The target was a DinB family protein from Cytophagales.

Target sequence: MQALQNIYKTRENFIRLLNSLDEEAINRIPYGFNNNIIWNFGHIIVTQQLICYKLSSLPMYVDAQMVDSYRKGTKPQGIVSVEEIETFKQMALNTMDQMEEDLKQRRFQQFQPYTAETFGIRLNNFEEAVGFNAVHEAMHLGYALALNKAVLRELQPSS

Starting minibinder: SMSREELDALAQFLLAIVSQPNFADEFEAKLADADSDDSDSDSDSDSDDFDFDFKDPAFAAHMKFMLELWQAYKASGGKKSPEEILLAYENR

Folding the sequences together gives this model.
């Protein structure tokens, strides 16, 4: 499934971005923005679980607190430590490995059709849901890089 | 000027959309609709955890930017590199 490989590649690139930054940069909410780089990373993890698992009537691999902290409409609640950031990187890889295994085991047997209201995009089956999720994660990676540019500009005040 | 990381992210976004051709058509239609006064106020889409957040203006502006780059990529017949697409966009 091409969409699965696209998600893996996006998450690898997001992790590369996180690896290039320190805790302050990852947590900073630059002027004109309403969230930070780490929120966008947590958001793609949570949203993939909601789209692929909740809509498939399967238990998610993220808990309710993680969902409530990073779902659509939330904002950063405080500083995410370096240790927590490392946990998020591992979670991003583990959740994809888990989905790949669940696919191999044919665990996606039913899907609740869903319309993403913002674009009027109908998701009729799991394959369409994974495709939508791949675009969603890539969009958030691009947004995290826009955040990064703004953050780095603020951390270089002499320029 | 765009970093290598930004170019790689654009490439990943373009690959994701190209992999979903019917989805790409819906994005294009909705982008044109979002530029007009979106008055479909009859919909209460609360609890929609799976959708893009148009209520965040910074994210919405970024989403429009990325979709415009996809339109430029598509207009090139998929032949321009991410760097070429971004340079053309910056010079408009």
């Amino acid at each position: 499934m091409q969409a699965l490989q696209n998600i893996y590649k996006t998450r690898e690139n997001f992790i590369r971005l996180l690896n290039s930054l320190d805790e302050e940069a990852i947590n900073r909410i630059p002027y004109g923005f309403n969230n930070n780089i780490i929120w966008n990373f947590g958001h793609i993890i949570v949203t993939q679980q909601l789209i692929c698992y909740k809509l498939s009537s399967l238990p998610m691999y993220v808990d309710a607190q993680m969902v409530d902290s990073y779902r659509k409409g939330t904002k950063p609640q405080g500083i995410v430590s370096v240790e927590e950031i490392e946990t998020f990187k591992q979670m991003a890889l583990n959740t994809m490995d888990q989905m790949e295994e669940d696919l191999k085991q044919r665990r996606f047997q039913q899907f609740q059709p869903y319309t993403a209201e913002t674009f009027g995009i109908r998701l009729n089956n799991f394959e369409e849901a994974v495709g939508f999720n791949a675009v969603h994660e890539a969009m958030h990676l691009g947004y995290a890089l826009a955040l990064n540019k703004a953050v780095l500009r603020e951390l270089q005040p002499s320029s | 000027s765009m970093s290598r990381e930004e170019l790689d992210a654009l490439a990943q976004f373009l690959l994701a959309i190209v992999s979903q051709p019917n989805f790409a058509d819906e994005f294009e239609a909705k982008l044109a609709d979002a530029d007009s006064d979106d008055s479909d106020s009859d919909s209460d889409s609360d609890s929609d955890d799976f959708d893009f957040d148009f209520k965040d203006p910074a994210f919405a502006a970024h989403m429009k930017f990325m979709l415009e780059l996809w339109q430029a990529y598509k207009a090139s017949g998929g032949k321009k590199s991410p760097e070429e697409i971004l340079l053309a966009y910056e010079n408009r």

All structures and binding changes described here were predicted by computation, not observed in experiments.

## Variant 1: I17L and F59L

I17L with F59L rendered the binder less potent, in prediction, than its parent, the starting design. In helix 1, L17 met target V135 as isoleucine had. In helix 3, F59 had rested against target M139, H140 and Y143, and the smaller leucine no longer reached M139. That gap may explain the decline, although the mutations were not tested separately. Neither was kept.

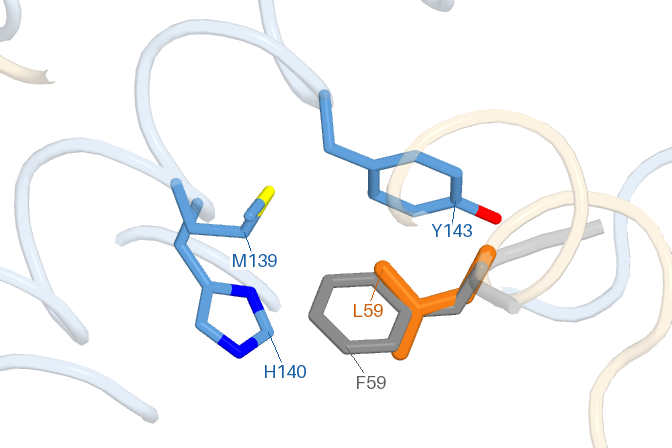
F59L beside target M139, H140 and Y143, with the old side chain gray, the new one orange and target residues blue. In every panel, a dashed line is a polar contact in that particular model; the text counts only contacts that most of the models share.

## Variant 2: K30H and D49P

The K30H/D49P variant was predicted to bind far more weakly than the parent and could not be placed reliably on the target. Binder K30 had leaned on target T118 and F119, while loop residue D49 had touched target L50 and formed a salt bridge with R71. Proline removes that charge and restricts the backbone, a plausible cost, but K30H may have contributed too.

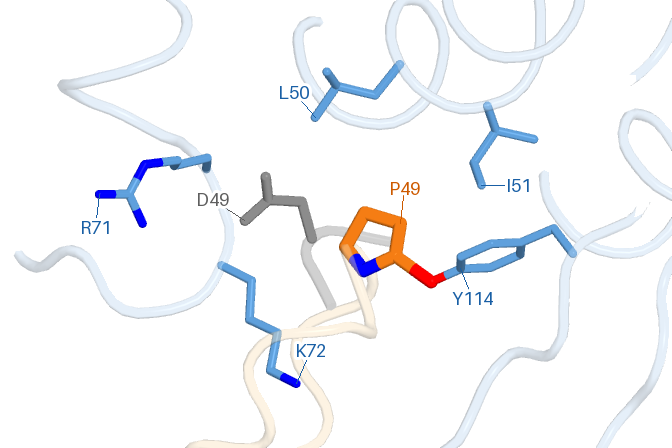
D49P near target L50, R71 and K72.

## Variant 3: F59H

When F59H was put into the binder, predicted affinity fell sharply, and no dependable binding arrangement emerged. Histidine is aromatic but smaller and more polar than phenylalanine, so a ring alone was apparently not enough to suit target M139, H140 and Y143.

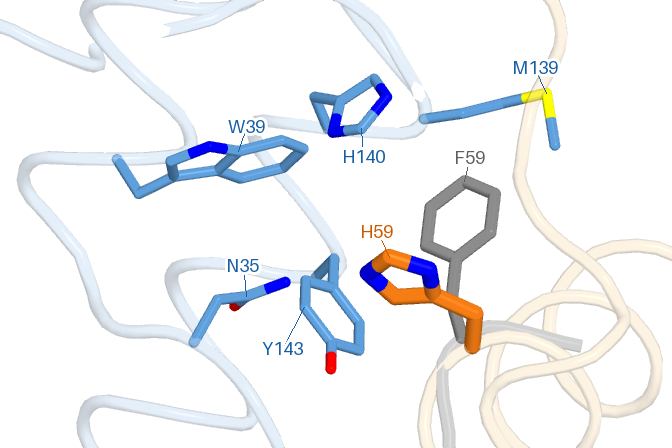
F59H with target M139, H140 and Y143.

## Variant 4: H62S and L67V

H62S and L67V together made the binder far less potent in the model, leaving its placement uncertain. In the parent's helix 3, H62 lay against target G142 and Y143 and hydrogen-bonded to the Y143 backbone, while L67 touched target F119. Both replacements are shorter, so either might have fallen short of its partners.

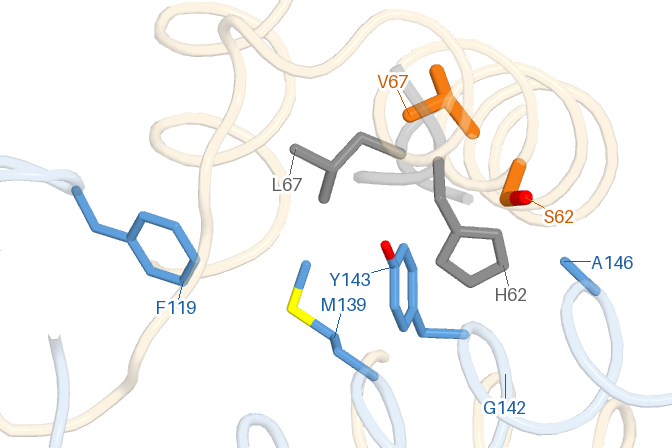
H62S and L67V near target F119, G142 and Y143.

## Variant 5: D56S and A58Y

The D56S/A58Y variant seemed, by computation, to bind much less strongly than the parent. Binder D56 had hydrogen-bonded to target N34, and A58 had sat against target F33 and Y143. Serine may have lost the bond, or tyrosine may have crowded a space suited to a methyl group. Without a trustworthy structure, both explanations remained open.

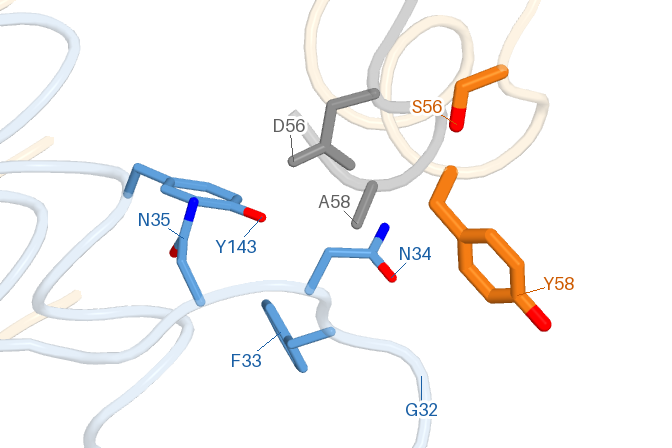
A58Y and D56S near target F33, N34 and Y143, with the variant overlaid on the parent's pose.

## Variant 6: F23M

With F23M in the binder, predicted affinity roughly held, and the parent was retained. In helix 2, F23 had contacted target I121 and V135. Flexible methionine kept both and reached F132, while binder M63 lost touch with target F119. This hydrophobic patch apparently did not require a ring.

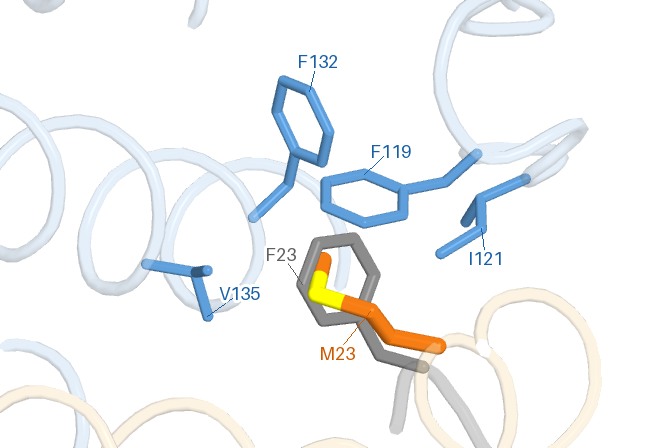
F23M among target I121, F132 and V135.

## Variant 7: E26F and D51P

E26F with D51P greatly reduced the binder's predicted potency, and the complex could not be modelled with confidence. Binder E26 had only grazed target F119, G120 and I121. Loop residue D51, however, had nestled against target A116 and T118, hydrogen-bonding to the E117 and T118 backbone and the T118 side chain. Proline's side chain cannot make those bonds, which suggests a cause without clearing E26F.

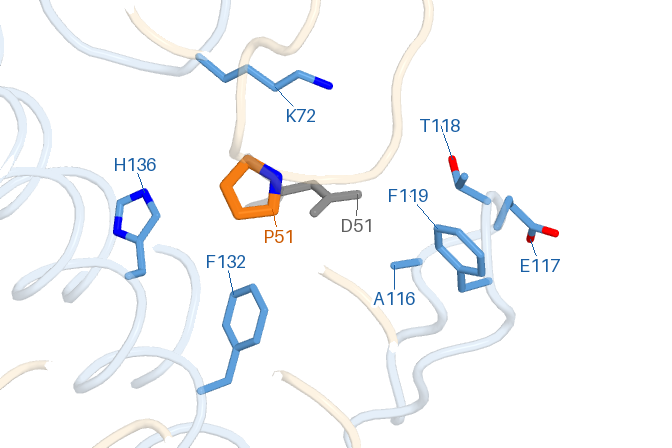
D51P beside target A116, E117 and T118.

## Variant 8: F23I

The F23I variant was expected to bind about as strongly as the parent and was not carried forward. Like methionine, isoleucine preserved the contacts with target I121 and V135 and added F132. Branched and unbranched hydrophobic side chains both seemed acceptable here, though the extra contact brought no clear benefit.

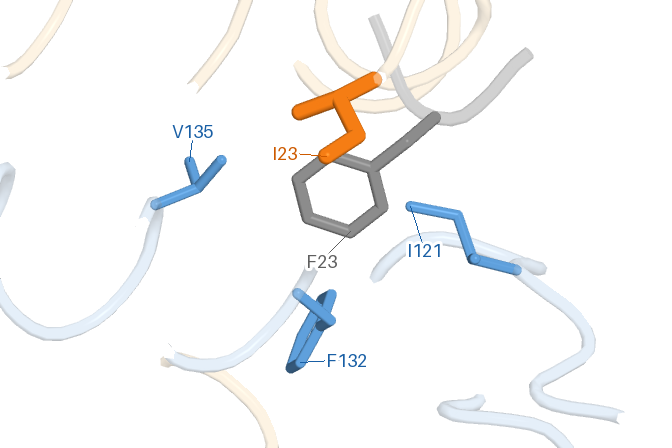
F23I with target I121, F132 and V135, the parent overlaid on the variant's pose.

## Variant 9: F52L

When F52L entered the binder's loop, computed affinity fell. F52 had touched target F119, F132, V135, H136 and M139. Leucine kept the backbone hydrogen bond to target T118 but reached only F119 and M139 from that group. Neighbouring contacts shifted too, with binder F59 losing target M139 and binder F27 gaining it. The broad ring probably filled this site more completely, and the starting design remained the parent.

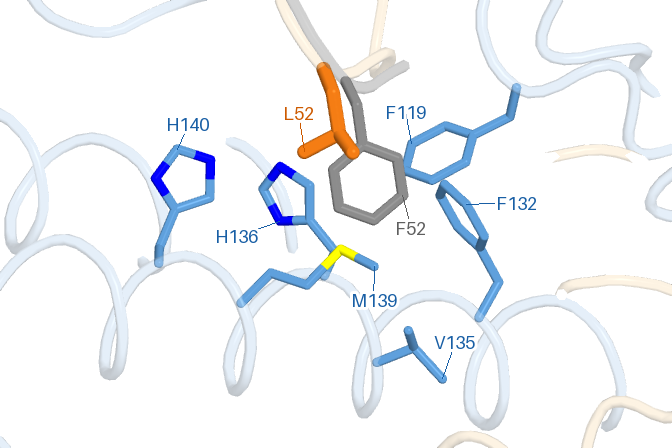
F52L among target F119, F132, V135, H136 and M139.

## Variant 10: S19Q and F54L

S19Q and F54L rendered the binder more potent in prediction, and this variant became the parent. In helix 1, S19 had scarcely reached target Q2 and N6, whereas the longer glutamine settled against Q2. In the loop, L54 kept phenylalanine's contact with target T118 and added F119. Elsewhere, binder Q20 gained target V135, and binder K30 lost target T118. Longer reach, a better hydrophobic fit or both could have helped.

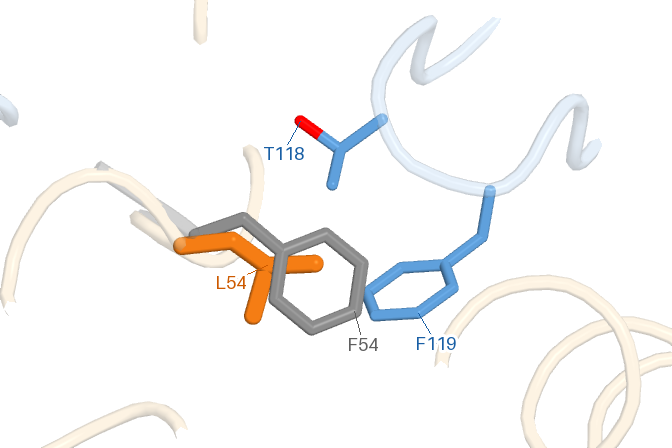
F54L beside target T118 and F119.

## Variant 11: E6M and H62I

The E6M/H62I variant was predicted to bind far less strongly than its new parent, with no convincing position on the target. Binder E6 had touched target L145 and formed a salt bridge with K149, which neutral methionine cannot do. Nor can an isoleucine side chain replace the hydrogen bond from H62 to the backbone of target Y143. Both variants that altered H62 fared badly, but each carried a second mutation.

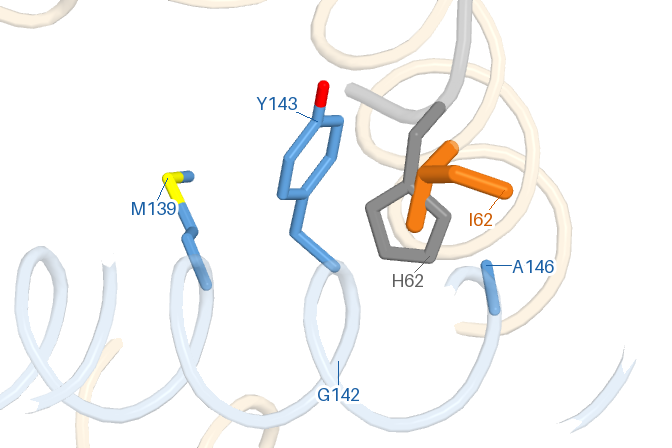
H62I near target G142 and Y143.

## Variant 12: F59E

Putting F59E into the binder lowered its predicted affinity. Glutamate stayed against target Y143 and hydrogen-bonded to N35, but gave up M139 and H140. The polar bond apparently did not repay the lost packing, consistent with phenylalanine suiting this site best among the residues tried. The contacts did not explain why histidine had cost more.

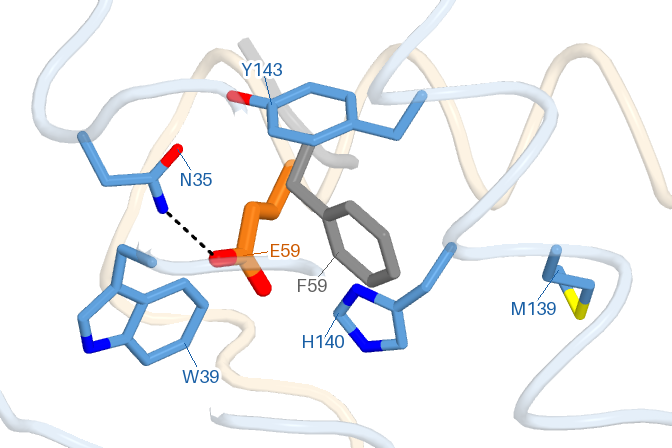
F59E with target N35, M139, H140 and Y143.

## Variant 13: D8V

D8V left the binder less potent in the model and was not kept. D8, in helix 1, had made no consistent target contact, and valine merely brushed target N13. Binder E5 replaced E6 against target L145, and binder Q12 gained a hydrogen bond to N13, while binder F13 and Q20 lost target A138 and V135, respectively. The helix may have shifted, but the contacts gave no clear cause.

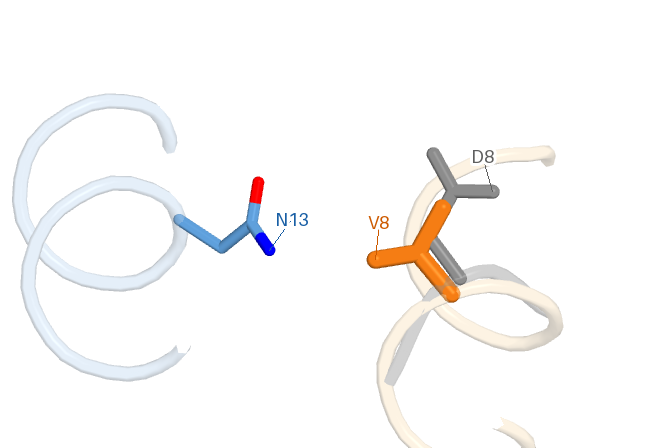
D8V near target N13.

## Variant 14: F23Y

The F23Y variant was computed to bind more strongly than the parent and replaced it. F23 had by now been touching target I121, F132 and V135, and tyrosine exchanged V135 for F119. Binder K30 regained target T118 and hydrogen-bonded to the E117 backbone, while binder I17 took over from Q20 against target V135. Binder F52 lost its backbone bond to T118. No hydrogen bond from the new hydroxyl to the target appeared, so the benefit may have come from repacking that methionine and isoleucine had not produced.

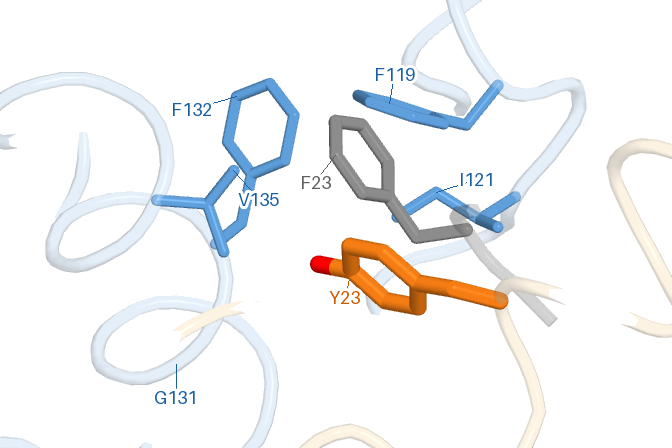
F23Y among target F119, I121, F132 and V135.

## Variant 15: D51G

When D51G was introduced, predicted affinity dropped, so the parent stood. Glycine only skimmed target K72, abandoning aspartate's packing and hydrogen bonds along target A116, E117 and T118. Binder D48 picked up target Y114 and a bond to the E117 backbone, apparently without making up the loss. As the proline variant had hinted, D51 probably anchored the loop.

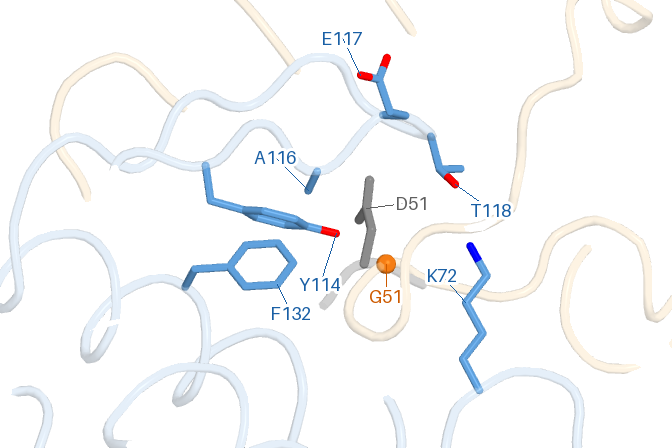
D51G near target K72, A116, E117 and T118.

## The final design and the target's preferences

The best design was variant 14, carrying S19Q, F23Y and F54L. It was predicted to bind far better than the starting design, with a confidently modelled interface.

Final sequence: SMSREELDALAQFLLAIVQQPNYADEFEAKLADADSDDSDSDSDSDSDDFDFDLKDPAFAAHMKFMLELWQAYKASGGKKSPEEILLAYENR

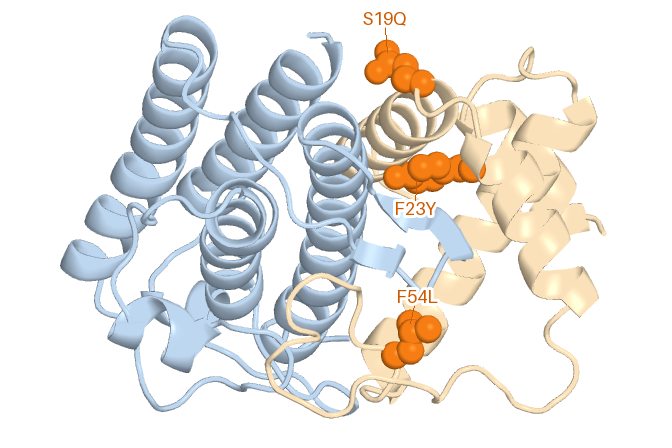
The final complex, with the target pale blue, the binder pale orange and side chains that differ from the start as orange spheres.

The predictions favored a hydrophobic centre with phenylalanine at binder positions 52 and 59, the first against target F119, F132, V135, H136 and M139, the second against M139, H140 and Y143. Binder position 23 tolerated methionine and isoleucine but did best with tyrosine. Glutamine at 19 and leucine at 54 were favored as a pair.

Around that centre, they favored polar anchors, most clearly binder D51 bonding to target E117 and T118. Paired mutations gave less certain support for acidic residues at binder positions 6 and 49, facing target K149 and R71, and for hydrogen bonds from binder D56 and H62.

By these predictions, the changes to avoid were a smaller side chain at binder position 52, smaller or polar ones at 59, loss of aspartate at 51 and valine at the peripheral position 8. Proline at 49 or 51, bulk at 58 and a shorter side chain at 67 were also suspect, though none was tested alone.